# Side-chain swaps in a minibinder against a TfoX family protein

The target is a TfoX family protein, possibly a single domain of it: MGHKPKPPSGGFVIECRRMAFDEQLAKRIQNIVGKKKAVMSKQMFGGIAFMLDGKMFVGVVGDDLMVRVGKEQGPELLEREGARPMDFTGKPMAGYLYVDETGFRSDAELEEWIGYATRFVKTIKK

The starting binder is a helical design of 65 residues: QNFKGLSIEEKYDVLFIMLMRLGNLQRQLIRSGGMDEEAMREFEELKKIARELIEELEKAEAAEQ

The site is a largely nonpolar stretch of target strands carrying M44, A49, M56, V61, M66 and Y96, with R68 alongside and loops contributing F45, F88, T89 and M93. The binder's first helix lies across the strands, and its second reaches the loop around target F88.

All structures and binding effects described here are computed, not measured. Each round swaps binder residues in the baseline, the best design up to that point, and only a swap that beats it is carried forward.

## Round 1: Q26→R

Binder Q26 rests against target F88. With arginine there, the modelled interface is essentially unchanged. R26 meets the same ring, and its charge finds no partner.

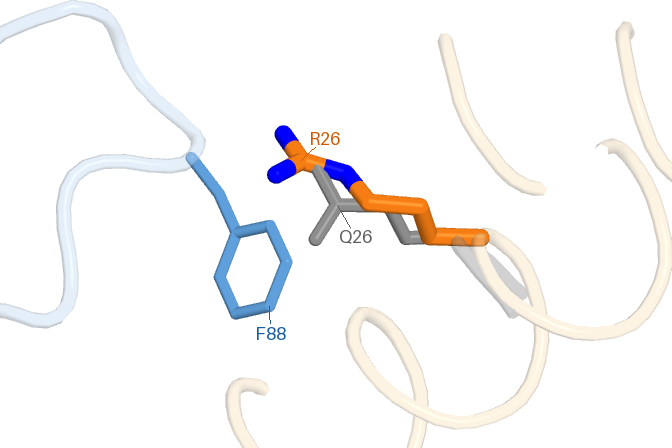
Q26→R beside target F88, with the old side chain in gray, the new one in orange and target residues in blue. The close-ups each come from a single predicted structure, whose polar contacts are dashed; the text counts only contacts that most of the models share.

## Round 2: R27→K

Binder R27 lies over target V61 and G62. Lysine leaves the modelled interface about level. It keeps those contacts and forms a salt bridge with target D64, but also sits near target R84, whose like charge may cancel the benefit.

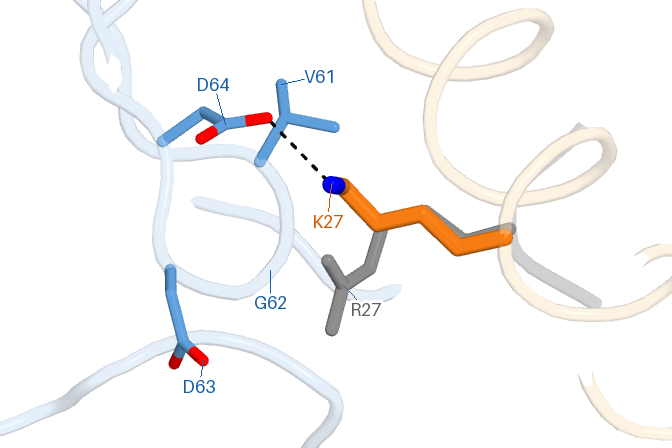
R27→K with target V61, G62, D63 and D64.

## Round 3: D13→N

Binder D13 touches target M56 and hydrogen-bonds to its backbone. The modelled interface improves with asparagine, and this design becomes the baseline.

N13 bonds to the backbones of both G54 and M56 on the target, while binder F16 gains contact with target A49. An amide can donate hydrogen bonds as well as accept them, which probably suits exposed backbone better than a carboxylate does.

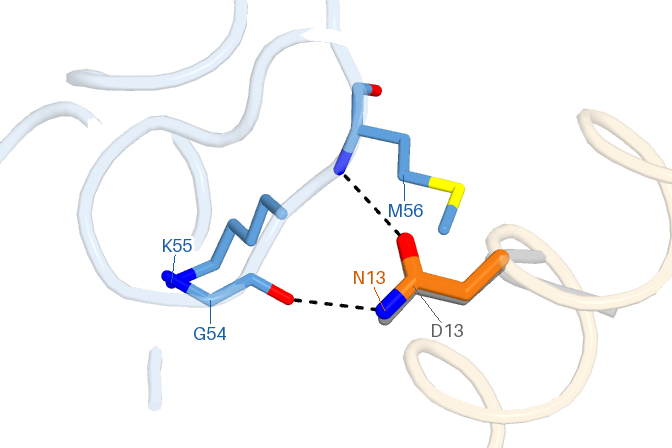
D13→N with target G54, K55 and M56.

## Round 4: Q26→R

Binder Q26 still leans on target F88 in the new baseline. The swap makes no real difference to the modelled interface. Arginine keeps that contact, and binder L19 picks up target M93 without evident benefit.

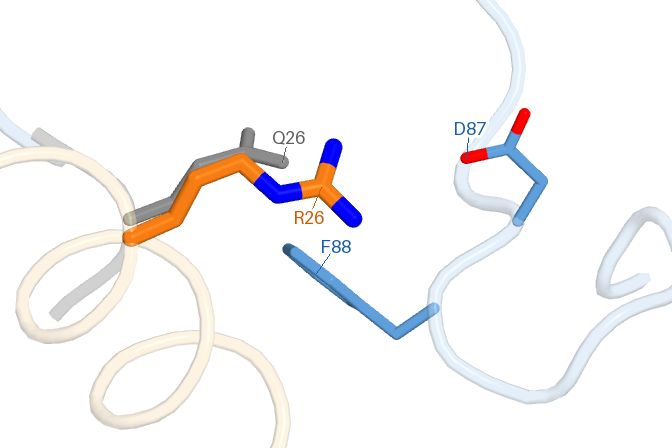
Q26→R near target D87 and F88.

## Round 5: F16→M + R27→V

Binder F16 sits among target A49, M56 through G59, M66, R68 and Y96, while R27 touches target G62. The modelled interface deteriorates sharply. Methionine no longer reaches A49, G59 or R68, and valine makes no lasting contact with the target. Either loss could contribute.

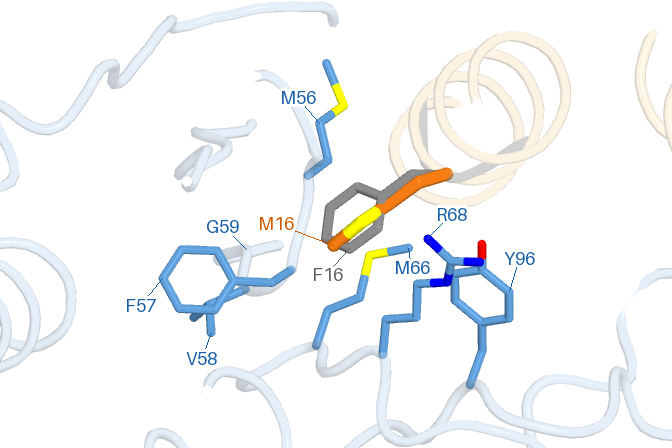
F16→M among target M56, F57, V58, G59, M66, R68 and Y96.

## Round 6: F16→M

Here only binder F16, the ring between target M56, M66 and Y96, changes. The modelled interface deteriorates, though less than in round 5.

Methionine loses the same contacts as before, suggesting that a slim, flexible chain cannot fill the space of a broad ring. The milder result implies that R27→V adds a cost of its own in the pair.

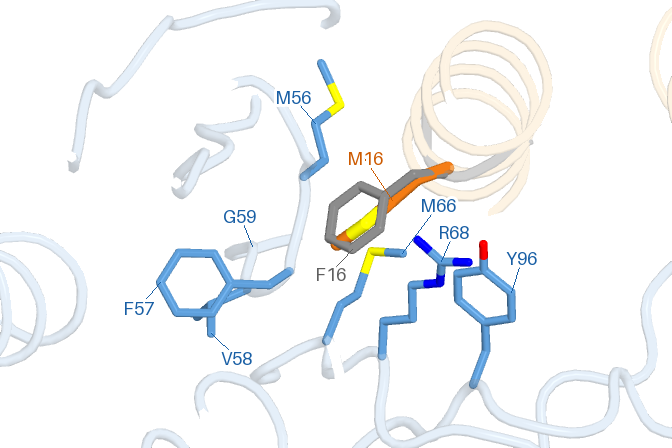
F16→M alone, with target M56, G59, M66, R68 and Y96 around it.

## Round 7: Q26→R + E58→D

Binder Q26 contacts target F88, and E58 forms a salt bridge with target K91. The modelled interface holds steady. R26 stays on F88, while D58 pairs with target K71, apparently an even trade of one lysine for another.

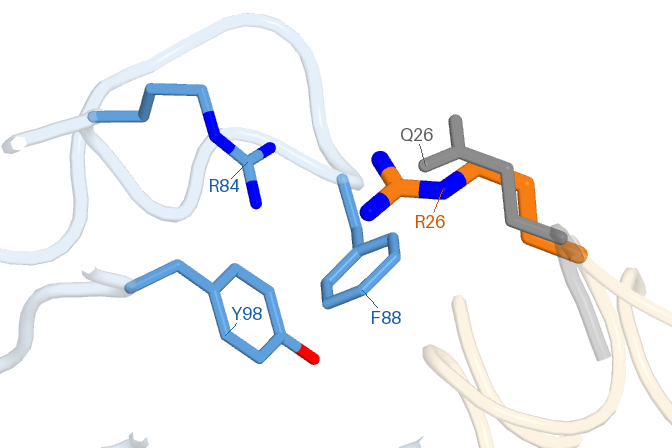
Q26→R near target R84, F88 and Y98.

## Round 8: L19→N + R27→F

Binder L19 nestles among target M66, M86, F88 and Y96, and R27 meets target G62. Together the swaps make the modelled interface deteriorate.

N19 keeps a backbone hydrogen bond to target Y98, but of its nonpolar partners only M86 remains. F27 finds no stable partner, and binder L15, F16 and I54 also shed contacts. A polar amide in a greasy hollow is a plausible cause, though the swaps are not separated.

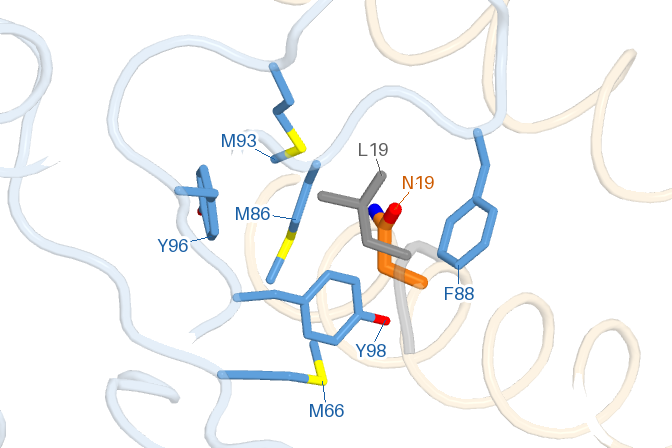
L19→N among target M66, M86, F88, M93, Y96 and Y98.

## Round 9: I17→L + M20→F

Binder I17 touches target M44 and M56, while M20 spans target M44, G47 through A49, V61 and M66. The modelled interface deteriorates with this pair.

L17 keeps the same partners. F20 gains target F45 but loses A49, and binder F16 comes away from target A49 and G59. The rigid new ring may disturb how its neighbor seats, although I17→L could share the blame.

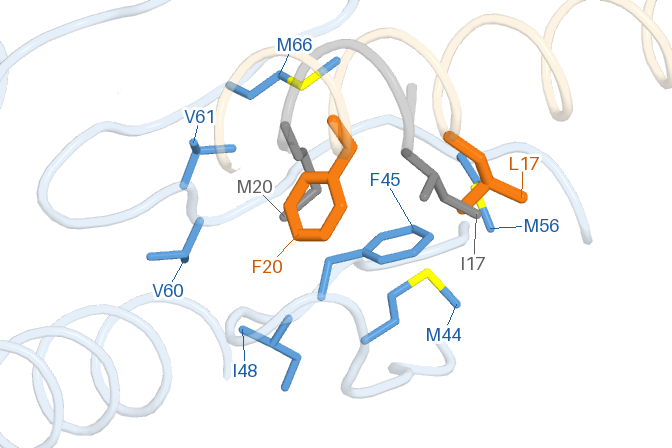
I17→L + M20→F with target M44, F45, I48, M56, V61 and M66.

## Round 10: E9→R + Y12→F

Binder E9 forms a salt bridge with target R68 and touches I124, and Y12 lies against target R68 and Y96. Little changes in the modelled interface overall. R9 gives up the bridge and sits by the like-charged target K55, while F12 keeps only R68. The contacts do not explain why this is tolerated.

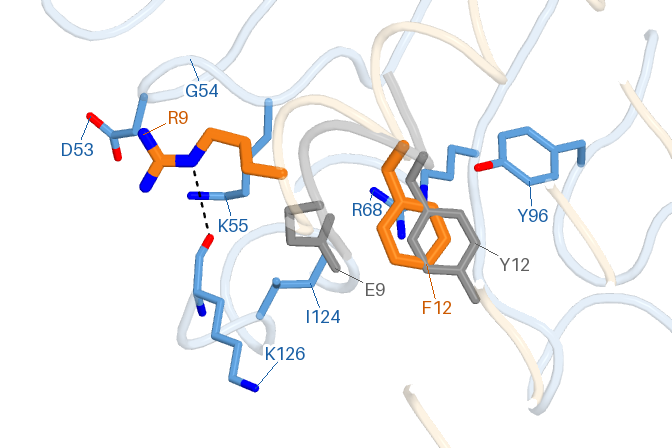
E9→R + Y12→F near target K55, R68, Y96 and I124.

## Round 11: L15→Q + L22→N

Binder L15 covers target M93 and Y96, and L22 adjoins target F88. With both made polar, the modelled interface deteriorates.

The amides keep those partners and Q15 even adds a hydrogen bond to Y96, though binder Q26 leaves F88. Burying polar groups against nonpolar surfaces probably costs more than the bond returns, but neither swap is tested alone.

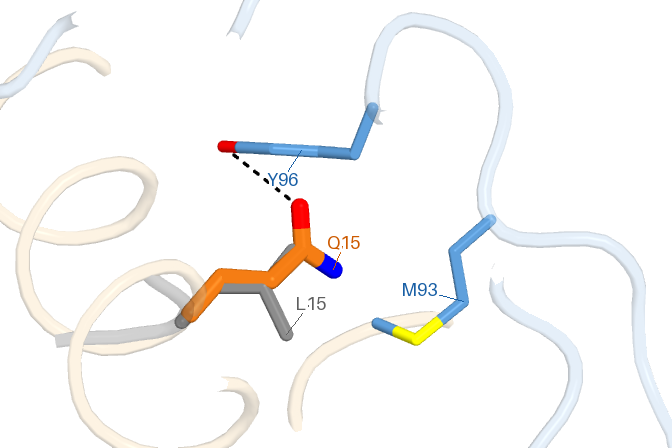
L15→Q against target M93 and Y96.

## Round 12: M20→V + L22→A

Binder M20 stretches from target M44 to M66, and L22 borders target F88. The modelled interface comes out much the same.

V20 retains only target G47, V61 and M66. A22 still reaches F88, as binder A50 now does too. Smaller side chains seem acceptable here, perhaps because they remain nonpolar.

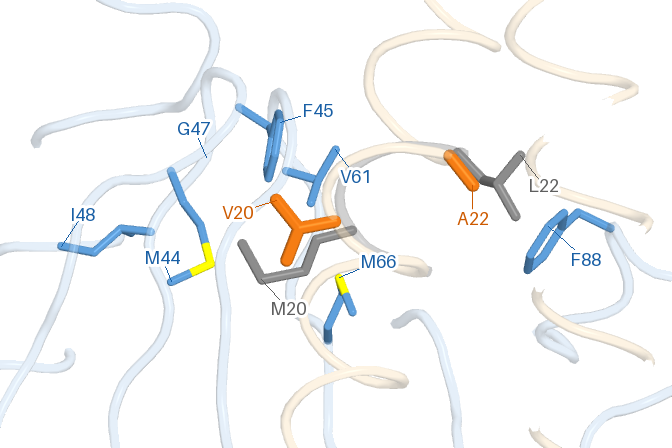
M20→V + L22→A with target M44, G47, V61, M66 and F88.

## Round 13: N13→Y + R27→H

Binder N13 bonds to the backbone of target G54 and M56, and R27 touches target G62. A large deterioration of the modelled interface follows.

Tyrosine stays against M56 and hydrogen-bonds to target K42, but both backbone bonds are gone. Histidine only grazes the target. Losing the backbone bonds is a likely cause, consistent with round 3, though H27 may add to it.

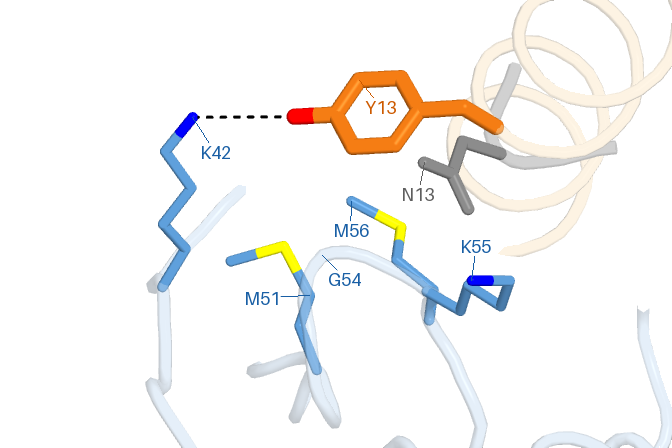
N13→Y near target K42, G54, K55 and M56.

## Round 14: R51→K

Binder R51, on the second helix, lies along target T89. The modelled interface neither improves nor deteriorates appreciably. Lysine preserves the contact and the charge, so either long basic residue seems to serve.

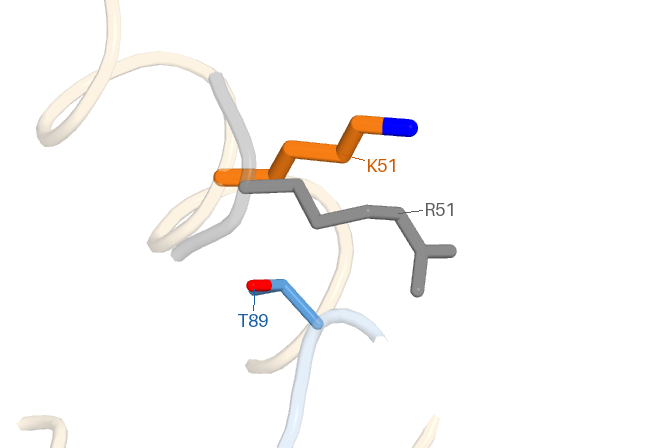
R51→K beside target T89.

## Round 15: R21→F + G23→I

Binder R21 leans on target F45, while G23 makes only faint contact with target V61, F88 and Y98. On balance, the modelled interface stays where it was.

F21 remains on F45, and I23 settles against target V61, M86 and F88. That gain may be offset nearby, since binder L19 loses its backbone bond to target Y98, M20 loses target A49, and R27 loses target G62.

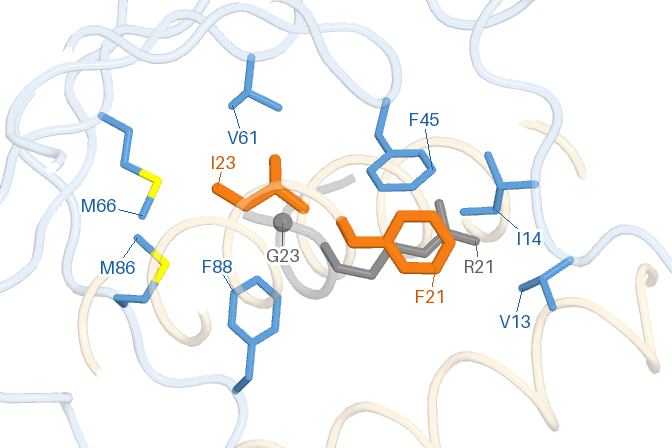
R21→F + G23→I with target F45, V61, M86 and F88.

## Round 16: F16→D + R21→W

Binder F16 fills the hollow by target M56, M66 and Y96, and R21 contacts target F45. The modelled interface deteriorates severely.

W21 keeps F45. D16 hydrogen-bonds to Y96 but otherwise touches only M56, and binder N13 loses its hold on the target backbone. Given round 6, a short, charged residue in the ring's place is the likelier culprit.

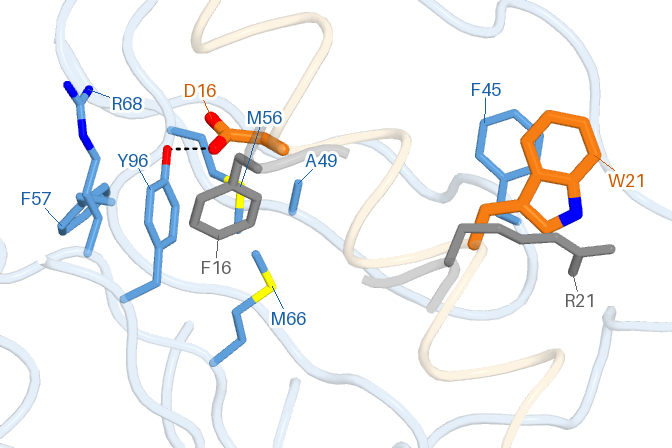
F16→D + R21→W with target F45, M56, M66 and Y96.

## Round 17: M20→I + R27→K

Binder M20 lies across the target strands around A49 and V61, with R27 at target G62. The result is a modelled interface on a par with the baseline. I20 drops target G47 and I48 but holds M44, A49, V61 and M66, which appears sufficient. K27 again pairs with target D64 to no clear advantage.

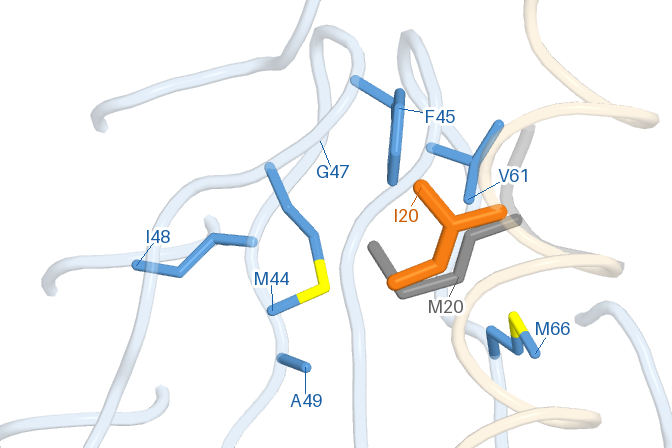
M20→I among target M44, G47, I48, A49, V61 and M66.

## Round 18: N24→D + R51→K

Binder N24 touches target G46, and R51 touches target T89. The modelled interface is hardly affected. D24 only brushes target A20 and V61, while K51 stays on T89, so the G46 contact seems dispensable.

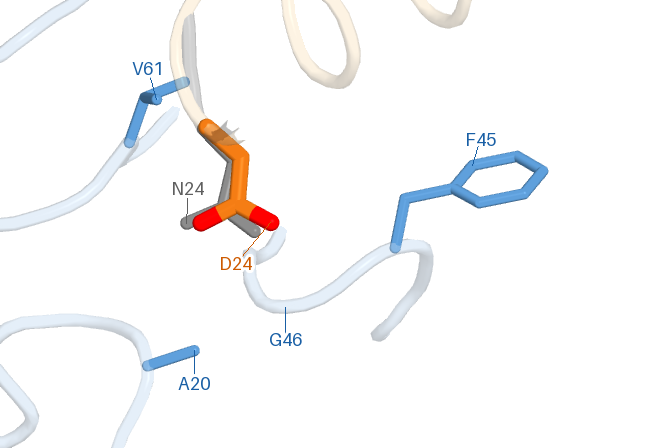
N24→D near target A20, F45, G46 and V61.

## Round 19: M20→I + A50→Y

Binder M20 covers the patch around target M44, V61 and M66, whereas A50 scarcely reaches target T89. The modelled interface improves, and both swaps enter the baseline.

I20 makes the same contacts as in round 17, and Y50 extends to target T89 and M93. Elsewhere, binder K47 shifts from target F88 to T89, F16 loses target R68, and L19 loses its bond to target Y98. Since round 17 brought no gain with I20, tyrosine covering the loop is the likelier source, but it is never tested alone.

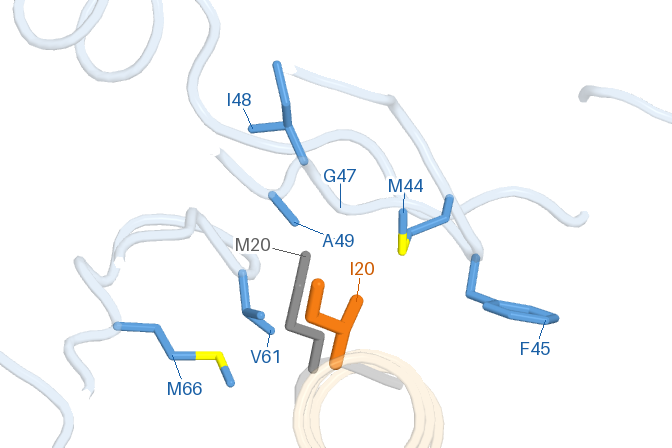
M20→I with target M44, A49, V61 and M66.

## The resulting design

The best design carries D13→N + M20→I + A50→Y: QNFKGLSIEEKYNVLFIMLIRLGNLQRQLIRSGGMDEEAMREFEELKKIYRELIEELEKAEAAEQ

Its modelled interface is far better than that of the starting design and is predicted with confidence.

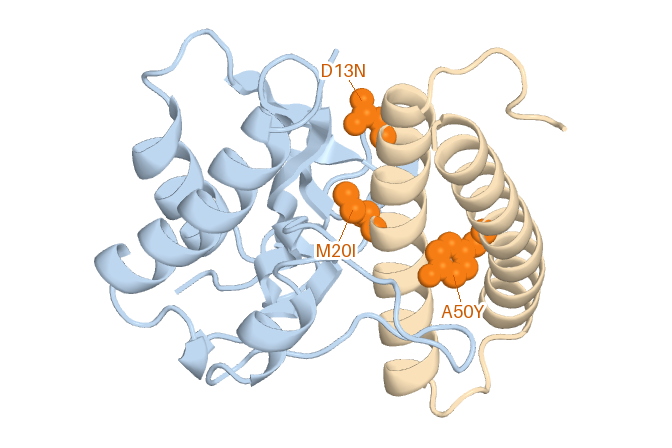
The whole final complex, with the target in pale blue, the binder in pale orange and the side chains that differ from the start as orange spheres.

## What this target wants from a binder

The predictions favor a nonpolar helix face centered on binder F16, whose ring fills the hollow by target M56, M66 and Y96. Beside it, they favor asparagine at binder position 13 to hydrogen-bond with the backbone of target G54 and M56. These two positions have the most direct evidence.

Paired swaps suggest keeping leucine at binder positions 15 and 19, an aliphatic residue such as isoleucine at 20, and a nonpolar one at 22. They also point to tyrosine at 50 to cover target T89 and M93. Arginine or lysine suits position 27, while 9, 12, 24, 26, 51 and 58 tolerate the swaps tried.

The predictions argue against slimmer or charged residues at 16 and, less certainly, against rings at 13 or 20, valine at 27, and polar groups at 15, 19 or 22. New salt bridges at the rim bring no predicted gain here.